# A nanobody against a Bacillales helix-turn-helix protein

A loop lysine was the most distinctive residue of the site on this target, a helix-turn-helix family protein from Bacillales. It offered a charged tip for polar bonds and a hydrocarbon stem for packing. Nothing was assayed: all structures and effects on binding were computed.

Target sequence: MSNKRENLIILRGEKSRREIAAILEITPQMLGAIERGSRTPSLNLAKKIADLYNKPIDDIFFNLKGNEMCLL

Starting nanobody: EVQLQESGGGLVQAGGSLRLSCAASGSISSYNLMGWYRQAPGKQREVVAVITRRGTINYVDSVKGRFTISRDNAKNTVYLQMNSLKPEDTAVYYCNVQRFGYPKGEEWGKGTLVTVSS

A model of the two together, with the target as the first chain:
Amino acid sequence: MSNKRENLIILRGEKSRREIAAILEITPQMLGAIERGSRTPSLNLAKKIADLYNKPIDDIFFNLKGNEMCLL
Amino acid sequence: EVQLQESGGGLVQAGGSLRLSCAASGSISSYNLMGWYRQAPGKQREVVAVITRRGTINYVDSVKGRFTISRDNAKNTVYLQMNSLKPEDTAVYYCNVQRFGYPKGEEWGKGTLVTVSS
């Protein structure tokens, strides 16, 4: 199932996965899996991502392009 | 966009302290992330300390308890207080601001050298 979270990749922008993963205190591999949609972040990690990007958690995990529900 | 200028670097003995400042040429209140990175010789640039627009602070593990980031939005300035310095803290320290979700939303300073001697 193709559940790539393109909004996360766009939000990360010019920073590397390594840099963002270090800020979030996870591995770059874990961040990549979350961005590709192969892993779902914990509630605590999802809240850290939302704070980092200054977006409501629903804007990150519920979007108009897809039917992805924020059930994590 | 804004220009960033670091100051406060220098030579210090192990166990000493330094305070870095990063003055922005304009308002930093619209940026989502601001903070400090460092690059030691032969290594990749790494995050040291960041503060989000909402005020959440994150540190790399190796500096937790020793370094403190702060900001003064009225002065468009970000600070890094570095205590209990170790030789492994030797690096060029860079200030960075980021506006996520925008093209060219990132700005870097020129860097300031911190050397910690034994």

That lysine, Lys15, formed hydrogen bonds with binder Tyr37 and Asn96 and a salt bridge with binder Glu106. Phe100, in the binder's third recognition loop (CDR3), lay among target Leu11, Lys15, Ile20, Leu52 and Tyr53, while CDR2 met target Ile23 and Asp51. A script made each mutant from the best design so far, the incumbent.

## R54S and N58F

The predicted effect of R54S with N58F on binding was positive. In CDR2, Ser54 traded the arginine's hydrogen bond to target Asn54 for one to target Asp51. Binder Phe58 covered target Ala22, Ile23 and Glu25, where asparagine had reached only Ile23. Either change could have outweighed the contacts lost by the framework, and both were carried forward.

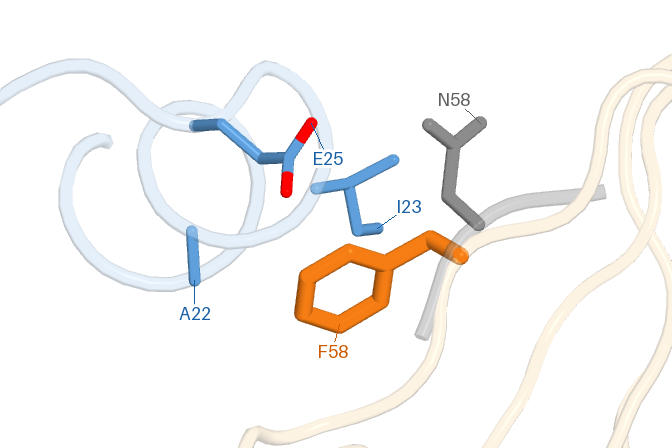
N58F beside target Ala22, Ile23 and Glu25, with the old side chain gray, the new one orange and target residues blue. These views use one predicted model apiece and draw its polar contacts as dashes; a bond that most other predictions lack is treated as absent in the text.

## N32Q, S54A and Q98R

With N32Q, S54A and Q98R, the binder was predicted to bind far less readily, and no reliable pose emerged. Alanine lacked the hydroxyl that had bonded to target Asp51, and arginine may have repelled target Lys15, the partner of binder Gln98.

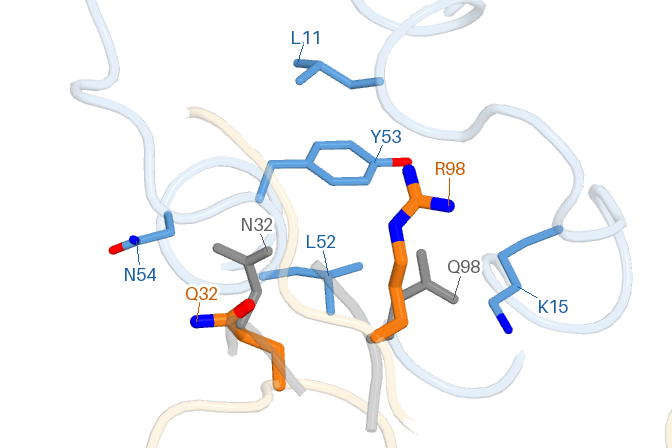
Q98R and N32Q, with target Lys15 and Asn54.

## N32I, L33Y, T52Y and T56K

When N32I, L33Y, T52Y and T56K were made, predicted binding fell sharply, leaving no credible complex. Both binder threonines had hydrogen-bonded to target Asp51, and binder Leu33 had rested on target Leu52. The larger replacements may have crowded this patch.

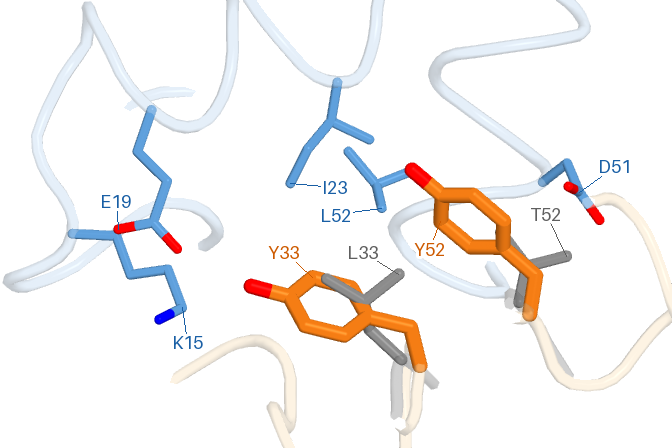
T52Y and L33Y overlaid on the incumbent's pose, near target Asp51 and Leu52.

## T52H, F100Y, G101V and E106Q

The modelled effect of T52H, F100Y, G101V and E106Q was negative. The binder shifted: its Val101 occupied much of the phenylalanine's former site, and its Tyr100 moved to target Asn54. The salt bridge to target Lys15 and the CDR2 hydrogen bonds to target Asp51 disappeared, plausibly accounting for the decline.

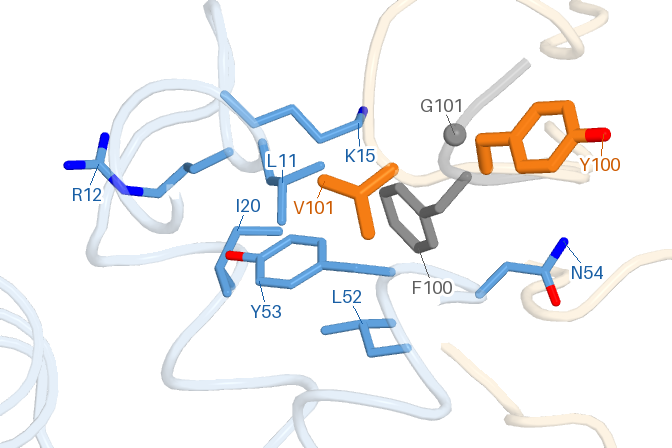
F100Y and G101V near target Leu52, Tyr53 and Asn54, with the old binder overlaid on the new pose.

## F100Y and Y102P

Carrying F100Y and Y102P, the binder was expected to bind far less readily and could not be placed with confidence. Its Tyr102 had made no lasting contact, so disturbed packing at position 100 or an altered CDR3 shape may have been responsible.

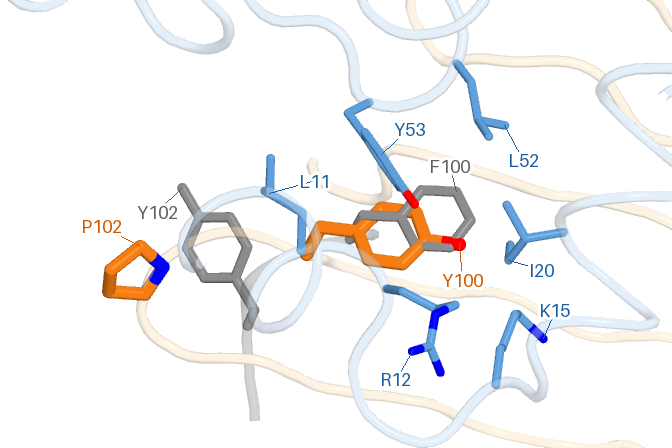
F100Y and Y102P, with target Leu11, Arg12 and Tyr53.

## V50T and F100Y

With V50T and F100Y, computed binding went down. Binder Thr50 touched target Ile23 as valine had. Binder Tyr100, however, kept only target Leu52 and Tyr53, and binder Gln98 lost its hydrogen bond to target Lys15. The ring's added hydroxyl may have fitted this largely nonpolar site awkwardly.

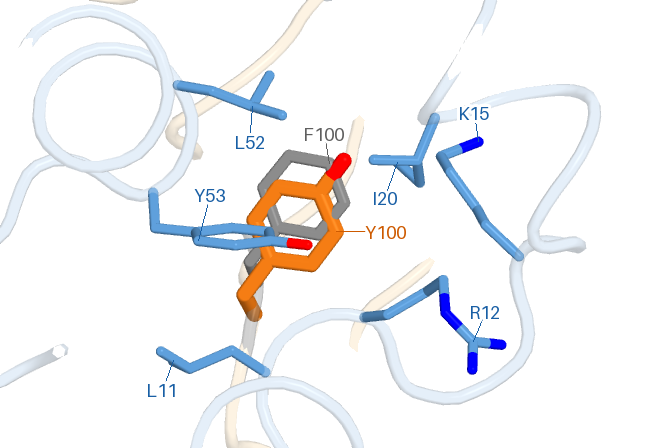
F100Y among target Leu11, Lys15, Leu52 and Tyr53.

## S54T, F100V, G101D and E106M

The predicted effect of S54T, F100V, G101D and E106M was strongly negative, with no dependable pose. Valine offered less packing surface than the phenylalanine ring, and methionine could not form the salt bridge to target Lys15. Both losses may have mattered.

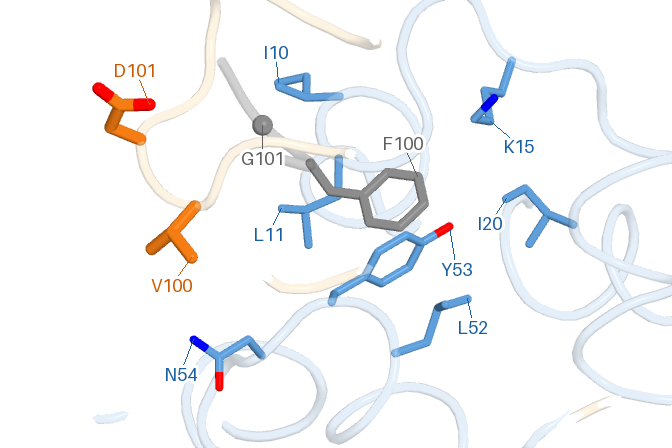
F100V and G101D overlaid on the incumbent's pose, near target Ile10, Leu11 and Tyr53.

## F58E and Q98E

Given F58E and Q98E, the binder was modelled as binding far less readily, and its position was unresolved. Glutamate at 98 might have suited target Lys15, but at 58 it replaced a packed ring with a charge that could repel target Glu25.

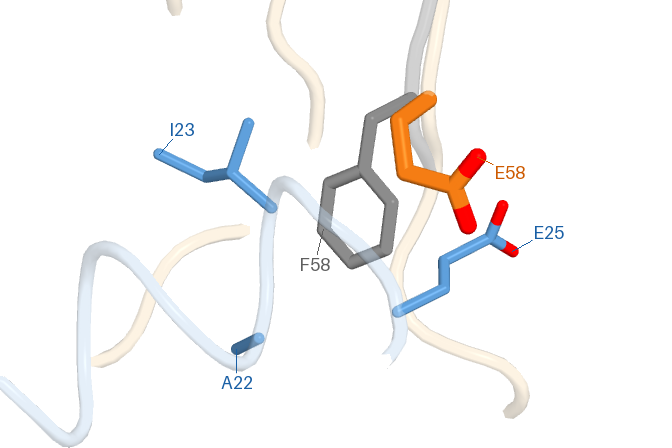
F58E overlaid on the incumbent's pose, beside target Ala22, Ile23 and Glu25.

## N32D, V50T, G101P and Y102P

When N32D, V50T, G101P and Y102P were made, predicted binding went up. In CDR1, Asp32 added a hydrogen bond to target Asn54, while binder Thr50 stayed against target Ile23. Two scarcely engaged CDR3 positions now made contact, Pro101 with target Leu11 and Pro102 with target Arg12 and Gly13. The prolines may also have stiffened the loop. All four mutations entered the incumbent, their separate contributions unknown.

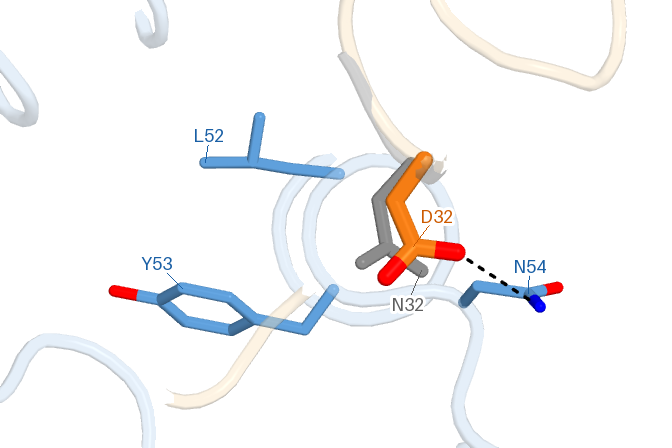
N32D beside target Leu52, Tyr53 and Asn54.

## Y59I and F100Y

The computed effect of Y59I with F100Y was negative. Binder position 59 had no stable contact before or after. Binder Tyr100 retained target Leu11 and Tyr53 but gave up Lys15, Ile20 and Leu52. Reduced packing was one possible cause, an indirect effect of Y59I another.

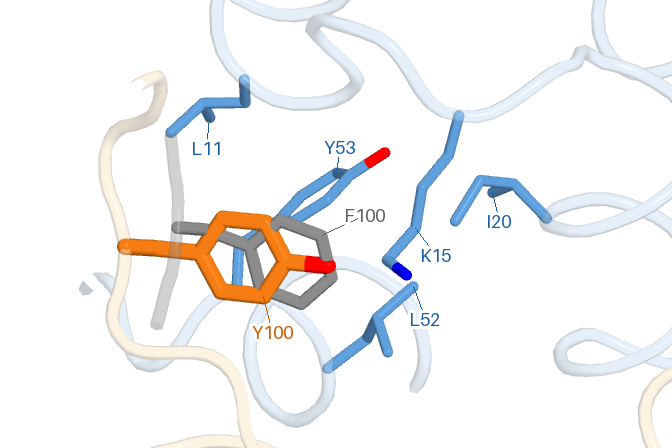
F100Y among target Leu11, Lys15, Ile20, Leu52 and Tyr53.

## T50L, F58N, Q98V and P101Y

Bearing T50L, F58N, Q98V and P101Y, the binder was predicted to bind far less readily, without a trustworthy pose. It had surrendered the ring over target Ile23 and the proline against target Leu11, which probably weakened two separate patches.

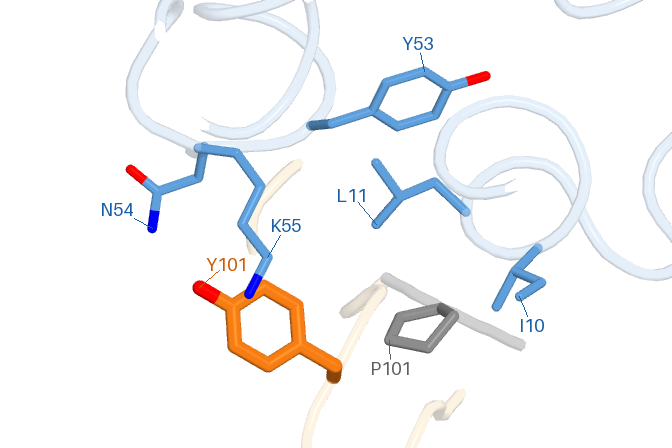
P101Y overlaid on the incumbent's pose, near target Ile10, Leu11 and Tyr53.

## Y31I and P102R

After Y31I and P102R, modelled binding went down. Neither binder residue at 31 engaged the target steadily. Arginine lost the proline's contacts with target Arg12 and Gly13, and binder Phe100 slipped off target Lys15 and Leu52, suggesting that the proline had helped position the loop.

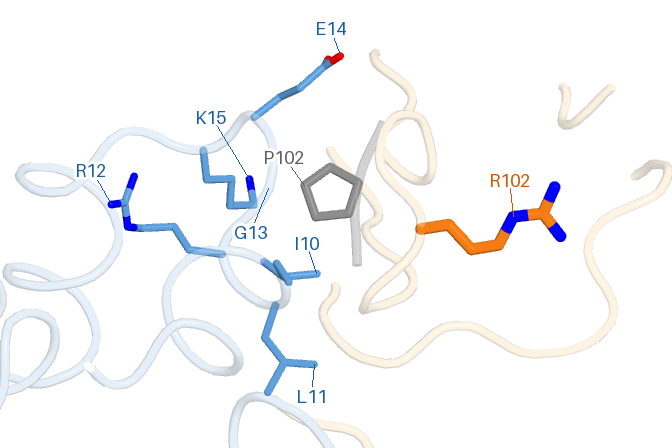
P102R beside target Leu11, Arg12 and Gly13.

## D32N, L33E, T50P and E106D

The expected effect of D32N, L33E, T50P and E106D was strongly negative, and no convincing complex formed. Glutamate put a charge where leucine had met target Leu52, while proline may have distorted the binder strand facing target Ile23.

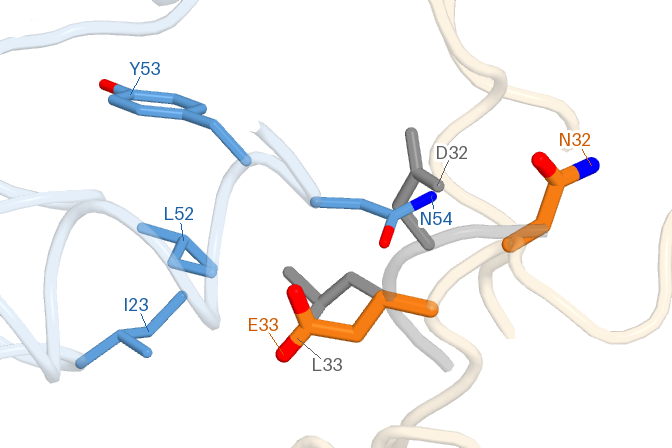
D32N and L33E overlaid on the incumbent's pose, near target Leu52 and Asn54.

## F100Y and E106D

With F100Y and E106D, the binder was predicted to bind more readily, and both were retained. Its Tyr100 again touched only target Leu11 and Tyr53, and its shorter Asp106 preserved the salt bridge to target Lys15. Although some contacts were lost, framework Tyr37 settled against that lysine, and framework Gln44 and Arg45 gained contacts with target Arg18. These gains may have offset the ring's reduced packing, but neither mutation was tested alone.

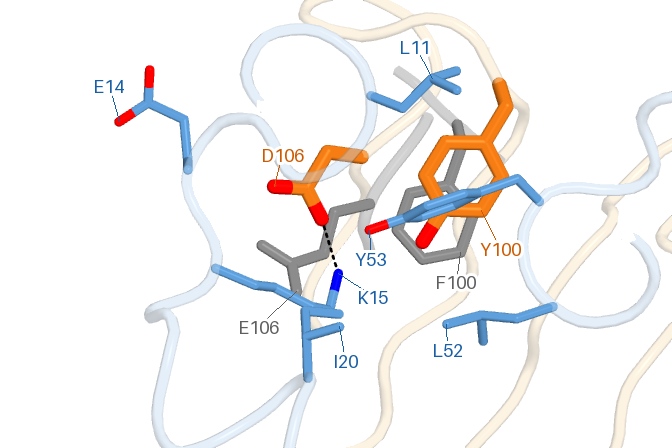
F100Y and E106D, with target Leu11, Lys15 and Tyr53.

## T52M, S54H and N96E

When T52M, S54H and N96E were made, computed binding dropped steeply and the pose became uncertain. Binder Thr52 and Ser54 had hydrogen-bonded to target Asp51, and binder Asn96 to target Lys15. Larger side chains probably could not reproduce that close geometry.

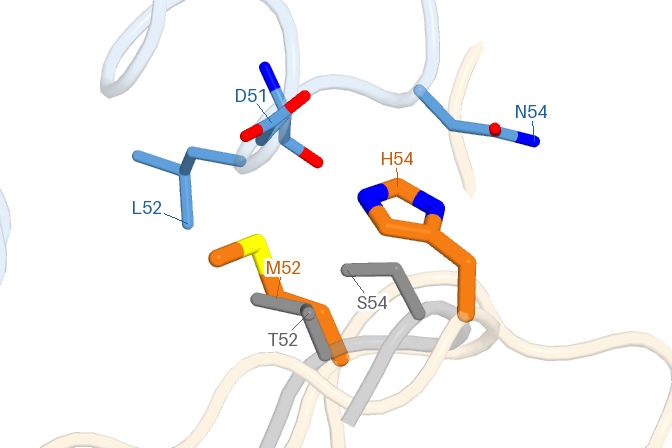
T52M and S54H beside target Asp51, Leu52 and Asn54.

## L33F, T56I and F58I

The predicted effect of L33F, T56I and F58I was strongly negative, with no settled pose. The isoleucines removed a hydrogen-bond donor to target Asp51 and the ring over target Ile23, while phenylalanine may have been too bulky against target Leu52.

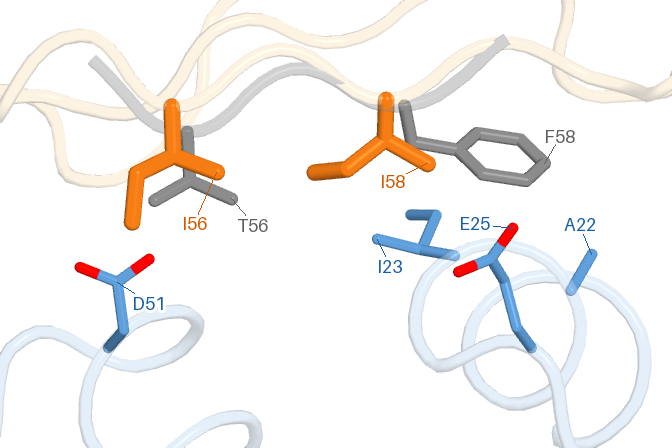
F58I and T56I overlaid on the incumbent's pose, near target Ile23 and Asp51.

## D32F, L33I, T50S and F58Y

Carrying D32F, L33I, T50S and F58Y, the binder was expected to bind far less readily. It adopted a different pose, in which the mutated residues left target Asn54, Leu52 and Ile23 for target Ile57, Phe62, Leu64 and Lys65. These new contacts apparently made a poor substitute for the original site.

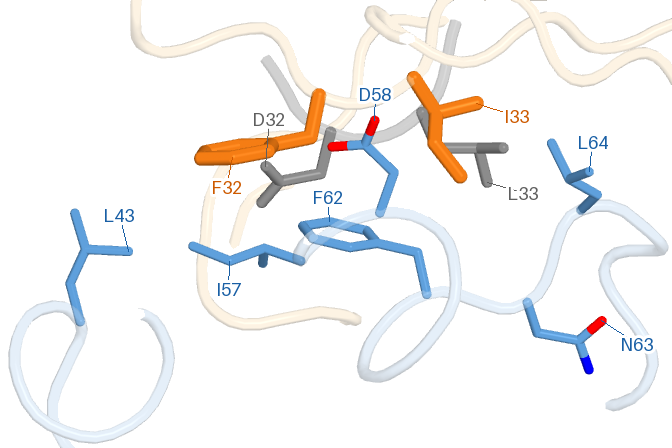
D32F and L33I near target Ile57, Phe62 and Leu64, with the old binder overlaid on the new pose.

## T50V, R53L, F58Y and D106M

After T50V, R53L, F58Y and D106M, modelled binding fell sharply, and the binder could not be reliably placed. Valine had served at position 50 earlier, so likelier causes included removing the charge paired with target Lys15 and adding a hydroxyl near target Ile23.

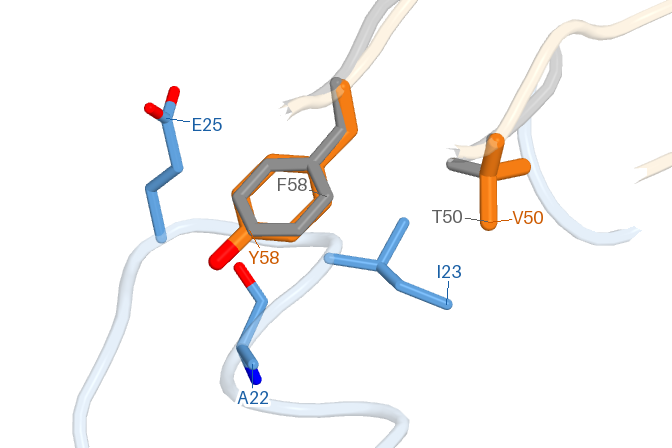
F58Y and T50V overlaid on the incumbent's pose, beside target Ala22, Ile23 and Glu25.

## R53M, Q98V and R99K

The predicted effect of R53M, Q98V and R99K was positive, and all three were kept. Binder Met53 lay against target Asn54, which arginine had only grazed. Binder Val98 gave up a hydrogen bond to target Lys15, but framework Trp108 now packed against that lysine. Binder position 99 still made no steady contact. Better packing may have repaid the lost bond.

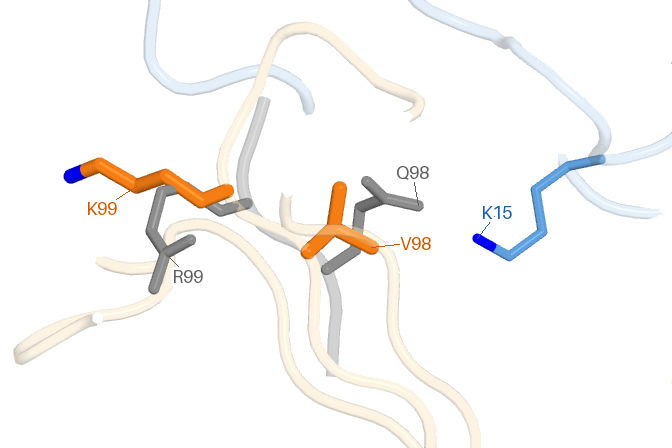
Q98V and R99K, with target Lys15.

## What the target wanted from a binder

This last mutant was the best overall, with a confidently modelled interface and far better predicted binding than the start. It carried N32D, V50T, R53M, R54S, N58F, Q98V, R99K, F100Y, G101P, Y102P and E106D.

Final nanobody: EVQLQESGGGLVQAGGSLRLSCAASGSISSYDLMGWYRQAPGKQREVVATITMSGTIFYVDSVKGRFTISRDNAKNTVYLQMNSLKPEDTAVYYCNVVKYPPPKGDEWGKGTLVTVSS

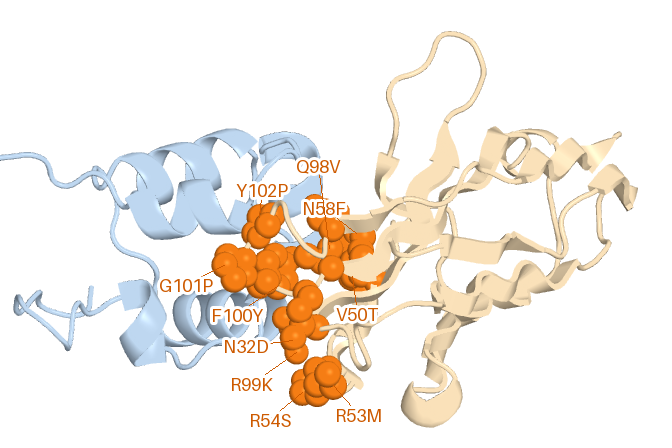
The final complex, with the target pale blue, the binder pale orange and side chains that differ from the start as orange spheres.

Because mutations always came in groups, preferences at single positions remained inferences. The predictions favored surrounding target Lys15 with an acid at binder position 106, a hydrogen-bonding Asn96, and the rings of Tyr37 and Trp108. Target Asp51 was best served by small hydroxyl side chains at binder positions 52, 54 and 56, and target Asn54 by binder Asp32 and Met53. Framework Gln44 and Arg45 held target Arg18.

For packing, the predictions favored binder Leu33 on target Leu52, and binder Phe58 with a compact residue at 50 on target Ile23. In CDR3 they favored an aromatic ring at 100 against target Leu11 and Tyr53, followed by two prolines. Tyrosine at 100 was part of an improvement only alongside E106D.

They disfavored mutants that put bulk around target Asp51, placed acids at binder positions 33 or 58, replaced binder Phe58, or removed the charge at binder position 106.